A phenylalanine on a helix of the target, a non-specific serine/threonine protein kinase from flowering plants (possibly just one domain of it), lay where all three binding loops of a nanobody converged. The structures and outcomes described here were computed, and none was measured in an assay.

Target sequence: MCENIAAYLYVSLLHPFQIGNAAYHNDNLYEELKRSIPQLANLLLSAEEDKTKANAAGALSNLIRNSNKLCEDIVSKGALQALLKLVADCSAVALNPTRKDAINESPLKIALFSLAKMSSHQPCRQFIRSSELFPVIGRLRQSPESTIANYASLIINKVSEA

Starting nanobody: DVQLVESGGGLVQAGGSLRVSCAASGRTYSIHAMGWFRQAPGKEREFVAAINFLDDGTYYADSVKGRFTISRDSAKNTVYLQMNSLKPEDTAVYYCAAEDLGSFIPSYSAEDYDYWGQGTQVTVSS

Computed backbone of the complex, before any changes:
């Protein structure tokens, strides 16, 4: 049983919506989904492929959508810090269009999307606002890529309200 | 705040093709995905296809996979659904929908979509 759930969660990294729905409908999966949070954080920091990082950020955003229980775990298990680090690491390229190769910006966009969703929850807002990496989000409002600039502004607005 | 306007519906013979489009206007800056649902008479509204604006990922219901193609024009905030090899069971009102800060993979559930168009009729005759 645990082995089947772990295999499902691993395969579902490409389909994070299914993970979030499982948590919403089944309290027994809460403990399994909690175990996925450190793995997702590690993929954000260490994966070689941008698609894997993007999928990990998307999976985290879906866990928030379907279970308020997981918000505190996303903070305490280091996933929120990993998202902020990913944003900071990507920001130098995103803010320098003359040095920008044909680089996939999906990891940055999806990380900002995830942070914008997490900014709806007080523990996440407090963590983001107090992070030493928070000023990077302020600078990303100047991005020539409108999706990046818009989500950066949205995060700033959400965390400023309390 | 967000308005969705569908166009391109009509009558087509079985085996034929049709393209519908949906233009989004208004406060669209946090829309991350758009998609299509359809509703045949006497049936529930069902998911057809969606596109994720963050990575251009596309998603299809099994009943249309291989026949329908969703695409977007990011400059125009417009999404297209190219429908090929149409069957009479594809007859429905096709609704455009948009998801604001929803799941990363667009939802297959209509209740998760924040904005809806008024629908465009697609009729496939035998």
């Amino acid at each position: 049983m645990c082995e089947n759930i772990a295999a499902y969660l691993y395969v579902s990294l490409l389909h994070p919506f299914q993970i979030g729905n499982a948590a919403y409908h089944n309290d027994n999966l809460y403990e399994e989904l909690k175990r996925s949070i450190p793995q997702l954080a590690n993929l954000l920091l260490s994966a070689e492929e941008d698609k894997t990082k993007a999928n990990a950020a998307g999976a985290l955003s879906n866990l928030i959508r379907n279970s308020n229980k997981l918000c505190e775990d996303i903070v305490s298990k280091g996933a929120l810090q990993a998202l902020l680090k990913l944003v900071a690491d990507c920001s130098a390229v995103a803010l320098n269009p003359t040095r920008k190769d044909a680089i996939n910006e999906s990891p940055l966009k999806i990380a900002l999307f995830s942070l914008a969703k997490m900014s709806s929850h007080q523990p996440c807002r407090q963590f983001i606002r107090s992070s030493e990496l928070f000023p990077v989000i302020g600078r990303l409002r100047q991005s020539p890529e409108s999706t990046i600039a818009n989500y950066a502004s949205l995060i700033i607005n959400k965390v400023s309200e309390a | 705040d967000v308005q969705l306007v569908e166009s391109g519906g009509g009558l087509v013979q079985a085996g034929g093709s049709l393209r519908v489009s949906c233009a989004a206007s208004g406060r669209t800056y946090s829309i991350h995905a758009m998609g299509w649902f359809r509703q045949a008479p006497g049936k529930e509204r069902e998911f057809v296809a969606a596109i994720n604006f963050l990575d251009d990922g596309t998603y299809y219901a099994d009943s249309v996979k291989g026949r329908f193609t969703i695409s977007r024009d990011s400059a125009k905030n417009t999404v297209y659904l190219q429908m090929n090899s149409l069957k009479p069971e594809d007859t429905a009102v096709y609704y455009c929908a948009a998801e604001d800060l929803g799941s990363f993979i667009p939802s297959y559930s209509a209740e998760d979509y924040d904005y809806w168009g008024q629908g465009t009729q697609v009729t496939v005759s035998s």

Residues are numbered sequentially along each chain, not by an antibody scheme. That phenylalanine, the target's Phe113, met the binder's His32 from CDR1, Leu54 from CDR2, and Leu101 and Phe104 from CDR3. Each variant was made from the best design so far, called the parent, and compared with it.

## Leu54→Trp

The binder's Leu54 rested against the target's Ile110, Phe113 and Tyr151. Taken on its own, Leu54→Trp appeared to disfavor predicted binding strongly. No reliable complex emerged, and the parent was retained. An indole suits hydrophobic surroundings, but it was probably too large for the space among these three side chains.

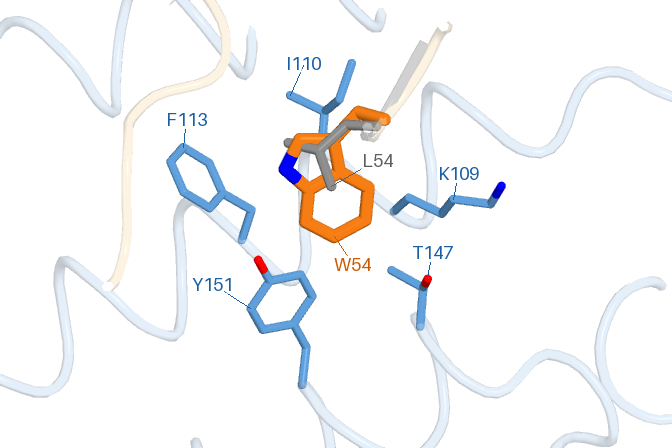
Leu54→Trp laid onto the parent's pose near the target's Ile110, Phe113 and Tyr151, with the old side chain gray, the new one orange and target residues blue. Throughout, dashed lines are the polar contacts of just the one model drawn; only those that persist from model to model count as bonds in the text.

## Ser103→Met + Phe104→Tyr

In CDR3, Ser103 only grazed the target, while Phe104 lay against the target's Gly58, Ile110 and Phe113 and made a backbone hydrogen bond to Asn62. Introduced together, Ser103→Met + Phe104→Tyr improved the predicted affinity, and the variant became the parent.

Met103 reached the target's Phe17 and Asn21. Tyr104 no longer leaned on Phe113, but kept the other contacts and added a hydrogen bond to Asn55. A longer nonpolar side chain and a hydroxyl with a partner could each have helped, and their contributions were not separated.

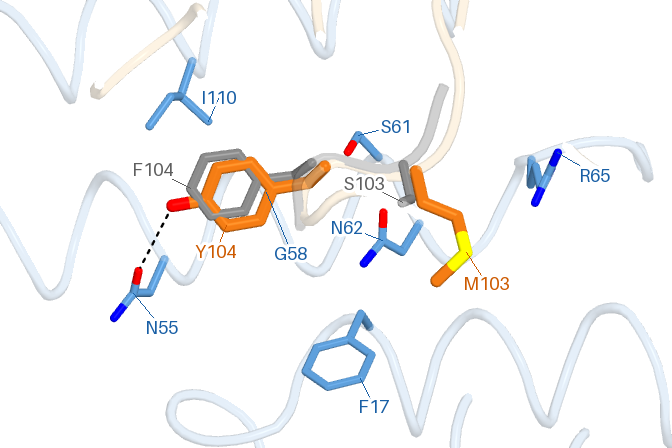
Ser103→Met + Phe104→Tyr, with the target's Phe17, Asn55, Gly58, Asn62 and Ile110.

## Leu101→Phe + Tyr104→Phe

The binder's Leu101 sat among the target's Phe113, Lys117, Tyr151 and Leu154, and Tyr104 held the hydrogen bond to Asn55. The binder with Leu101→Phe + Tyr104→Phe was expected to bind far less avidly than the parent, and it could not be placed on the target with any certainty. Since the starting design had accommodated Phe104, crowding at 101 seemed the likelier cause, although the lost hydroxyl may have contributed.

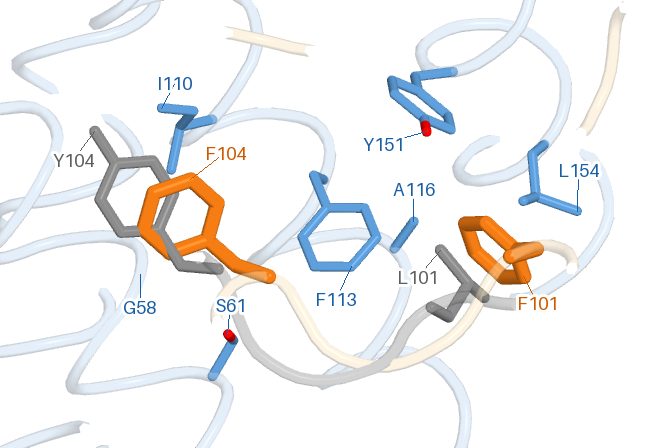
Leu101→Phe + Tyr104→Phe, with the target's Gly58, Ile110, Phe113, Tyr151 and Leu154.

## Ser30→Phe + Ile105→Tyr

Ser30 in CDR1 brushed the target's Tyr151 and Leu154, and Ile105 in CDR3 lay against its Pro16 and Phe17. Following Ser30→Phe + Ile105→Tyr, predicted affinity decreased relative to the parent, and neither replacement was kept.

Phe30 settled on Tyr151 and Leu154, while Tyr105 retained Phe17 but lost Pro16. The added packing at 30 did not translate into a better design, and the contacts did not show which ring was responsible.

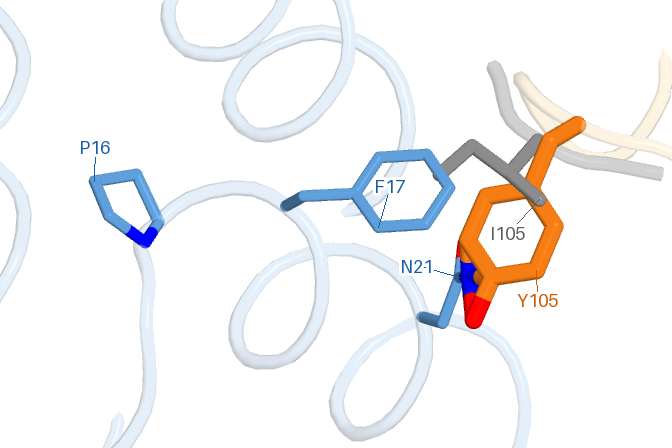
Ile105→Tyr beside the target's Pro16, Phe17 and Asn21.

## Leu101→Ala + Gly102→Asn

Next to the binder's Leu101, with its largely nonpolar surroundings, Gly102 formed a backbone hydrogen bond to the target's Lys117. The binder with Leu101→Ala + Gly102→Asn was a much weaker predicted hit than the parent and yielded no dependable complex. Alanine may have left the leucine's niche empty, and asparagine may have crowded or reshaped the backbone. Either could account for the result.

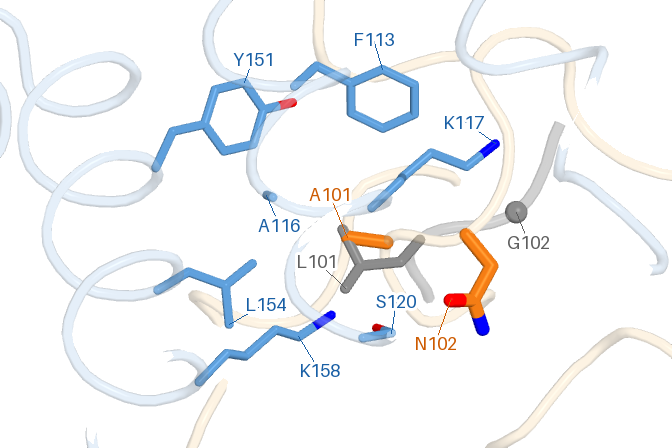
Leu101→Ala + Gly102→Asn, with the target's Phe113, Lys117, Tyr151 and Leu154.

## Leu54→Ile

The parent still had Leu54 against the target's Ile110, Phe113 and Tyr151. Leu54→Ile amounted to a downgrade in predicted binding, and its placement on the target was uncertain. Isoleucine matches leucine in volume but branches closer to the backbone. Considered alongside the tryptophan variant, this suggested that shape mattered here as well as size.

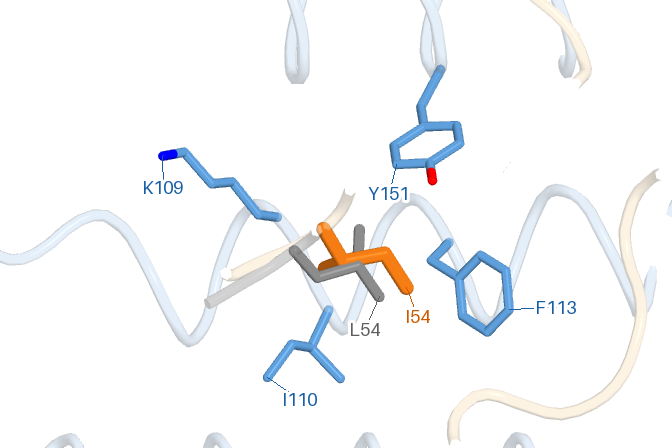
Leu54→Ile among the target's Lys109, Ile110, Phe113 and Tyr151.

## Asp112→Phe

Late in CDR3, the binder's Asp112 formed a salt bridge with the target's Arg65. Taken alone, Asp112→Phe appeared highly unfavorable to predicted binding, and no trustworthy arrangement of the two proteins was found. The replacement removed the charge and put a bulky ring in a polar setting. The variant could not distinguish loss of the salt bridge from poor accommodation of the ring.

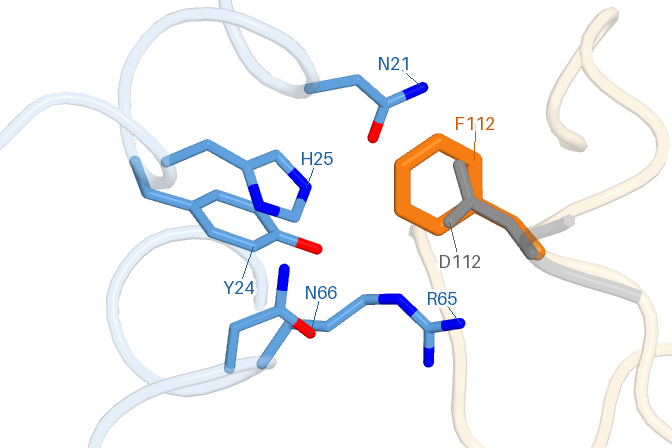
Asp112→Phe near the target's Tyr24, His25 and Arg65.

## Ile105→Pro

The binder's Ile105 covered the target's Pro16 and Phe17. Introduced into the parent, Ile105→Pro gave an improved predicted affinity and was carried forward.

Pro105 made only a glancing contact with the target's Leu13, so direct packing did not explain the gain. Proline restricts the backbone, and it may have steadied CDR3 in a shape that presented the neighboring residues well.

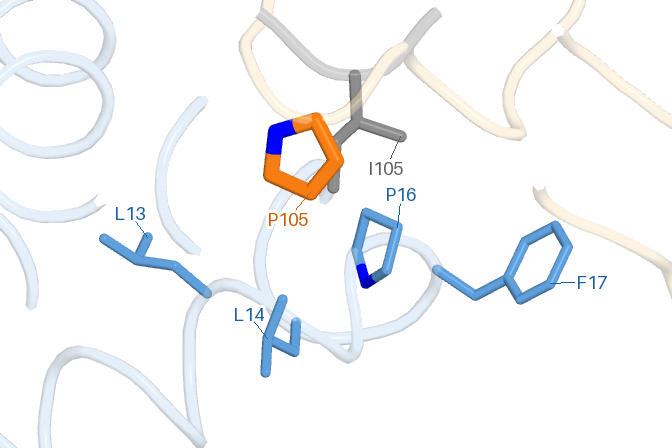
Ile105→Pro beside the target's Leu13, Pro16 and Phe17.

## Leu101→Tyr

In the new parent, Leu101 still contacted the target's Phe113, Lys117, Tyr151 and Leu154. The binder with Leu101→Tyr was predicted to bind much less avidly, and the leucine stayed.

Tyr101 kept Leu154 and reached Lys158, but lost the other three partners. The binder's His32 gained packing and a hydrogen bond with Tyr151, evidently without compensating. The ring apparently could not occupy the leucine's niche, a reading that also fitted the earlier pair containing Phe101.

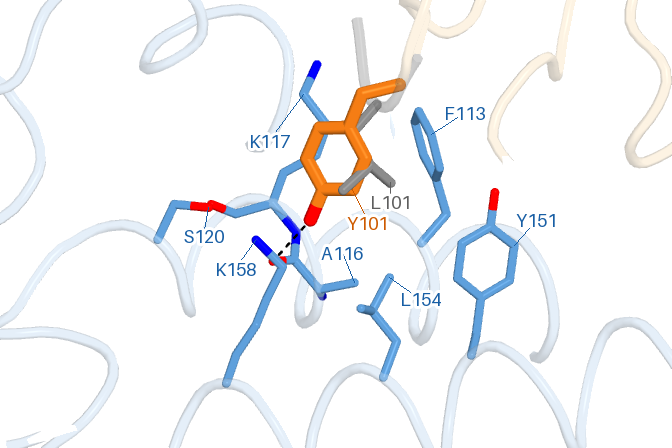
Leu101→Tyr, with the target's Phe113, Lys117, Tyr151, Leu154 and Lys158.

## Ser30→Leu + Gly102→Gln

The binder's Ser30 lay at the fringe of the target's Tyr151 and Leu154, and Gly102 supplied the backbone hydrogen bond to Lys117. With the parent as reference, computed affinity fell after Ser30→Leu + Gly102→Gln.

Leu30 found no lasting partner. Gln102 rested on Phe113 without the bond to Lys117, and the binder shifted. Its Asp55 gained contacts with the target's Ser106 and Ile110, but His32 lost Phe113, and Leu101 lost both Phe113 and Tyr151. The glutamine may have displaced its neighbors, although its effect was not isolated.

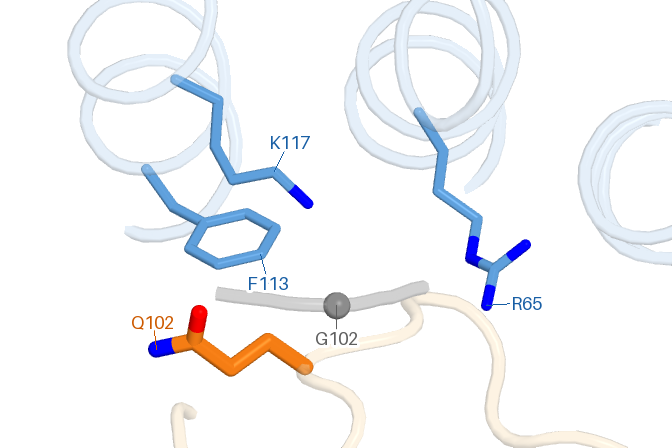
Gly102→Gln near the target's Arg65, Phe113 and Lys117.

## Gly102→Ile

The parent's Gly102 contacted the target's Lys117 through its backbone. The binder with Gly102→Ile alone was a far weaker predicted hit, with no well-defined bound position. Isoleucine has the same backbone bonding groups, so the likely difficulty was its branched side chain, which needs room and limits the conformations available to a loop.

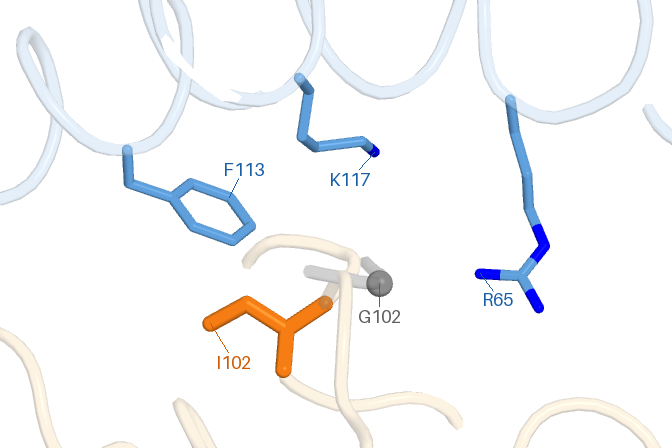
Gly102→Ile laid onto the parent's pose, with the target's Arg65, Phe113 and Lys117.

## Gly102→Tyr

Another replacement of the binder's Gly102, the partner of the target's Lys117, introduced an aromatic ring. Gly102→Tyr was a severe downgrade in predicted binding and gave no credible complex. Polar, branched and aromatic residues had now all appeared here in poorer variants, suggesting that the close approach to Lys117 depended on glycine's small size or backbone freedom.

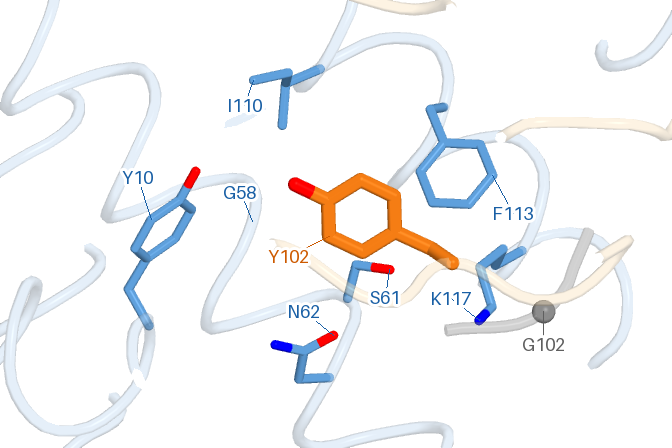
Gly102→Tyr, with the target's Asn62, Ile110, Phe113 and Lys117.

## His32→Asn

In CDR1, His32 leaned on the target's Phe113. On its own, His32→Asn appeared to favor predicted binding, and this variant became the parent.

Asn32 preserved the contact with Phe113. Nearby, the binder's Tyr29 came against the target's Asn150, and the backbone of Ser30 hydrogen-bonded to Tyr151. The smaller amide may have let CDR1 settle closer. Farther away, the binder's Asp112 met the target's His25 and gave up its salt bridge to Arg65. That bridge was therefore dispensable in this background, hinting that the trouble with Phe112 had involved more than a lost ion pair.

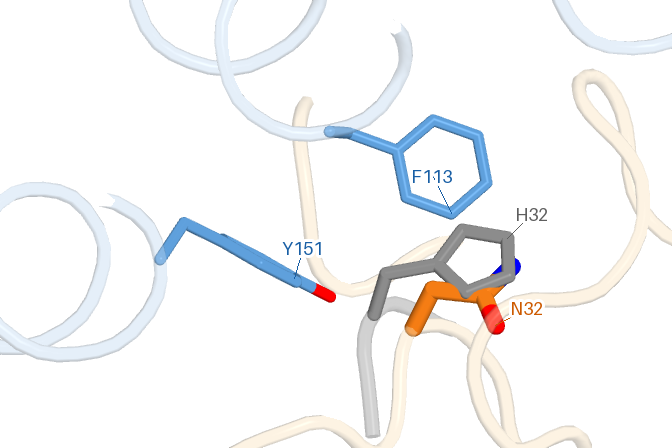
His32→Asn beside the target's Phe113 and Tyr151.

## Pro105→Glu + Glu111→Arg

In this parent, Pro105 rested on the target's Pro16, and Glu111 in CDR3 just skimmed its His25. Introduced into the binder, Pro105→Glu + Glu111→Arg compromised the predicted affinity, and the pair was not kept.

Glu105 lay against Phe17, Arg111 hydrogen-bonded to His25, and Tyr104 gained packing with Asn55. However, Met103 lost its contact with the target's Gly20, as did Asp112 with His25. Exchanging a rigid proline for a flexible, charged residue beside a nonpolar patch could have been costly, but the charge reversal at 111 might also have contributed.

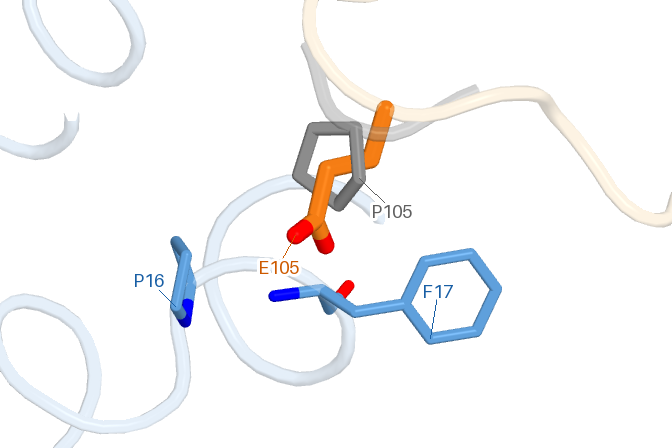
Pro105→Glu beside the target's Pro16 and Phe17.

## Tyr104→His + Ser107→Leu

The binder's Tyr104 lay against the target's Gly58 and Ile110 and hydrogen-bonded to Asn55 and, through its backbone, to Asn62. Ser107, also in CDR3, only approached the target's Asn21. The binder with Tyr104→His + Ser107→Leu was expected to bind far less avidly than the parent, and its bound arrangement was unresolved. The shorter, more polar histidine may have failed to span the tyrosine's site, or the leucine may have crowded the loop.

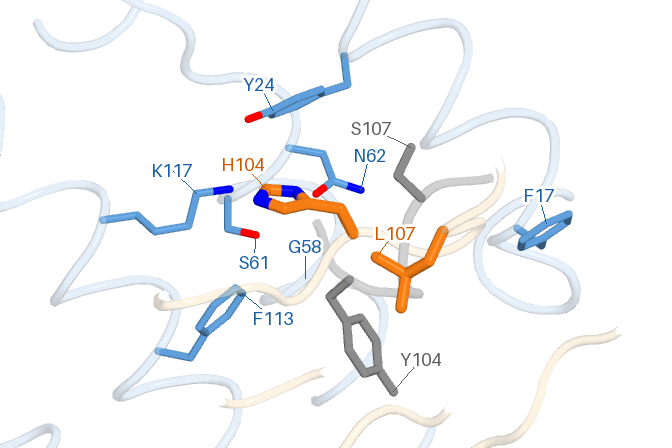
Tyr104→His + Ser107→Leu laid onto the parent's pose, with the target's Phe17, Tyr24, Gly58, Asn62 and Phe113.

## What the predictions favored

The best design overall carried His32→Asn + Ser103→Met + Phe104→Tyr + Ile105→Pro. It was predicted to bind far better than the starting nanobody, through an interface modelled with confidence.

Final nanobody: DVQLVESGGGLVQAGGSLRVSCAASGRTYSINAMGWFRQAPGKEREFVAAINFLDDGTYYADSVKGRFTISRDSAKNTVYLQMNSLKPEDTAVYYCAAEDLGMYPPSYSAEDYDYWGQGTQVTVSS

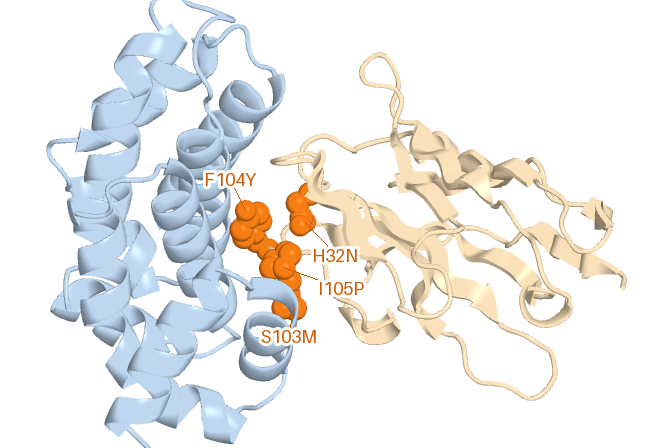
The final complex, with the target pale blue, the binder pale orange and side chains that differ from the start as orange spheres.

Around the target's Phe113 and Tyr151, the predictions favored leucine at binder positions 54 and 101, with glycine at 102 bonding to Lys117. At 32 they preferred a compact asparagine to histidine, accompanied by CDR1 contacts with the target's Asn150 and Tyr151.

Along CDR3, they favored Met103 and Tyr104 as a pair: a flexible nonpolar chain that finally rested on the target's Gly20 and Tyr24, and a ring over Gly58 and Ile110 able to hydrogen-bond to Asn55. Proline suited 105, beside the target's Pro16. The binder's Tyr59 and Tyr108 covered the target's Phe17, though neither was varied, and the polar Asp112 ended against Tyr24 and His25.

The predictions argued against aromatic rings at binder positions 54, 101 and 112, isoleucine at 54, and every substitute tried for Gly102. Large hydrophobic residues at 30 showed no benefit, though they were tried only in pairs. Overall, the predictions favored close-fitting side chains and a well-shaped CDR3 over added bulk.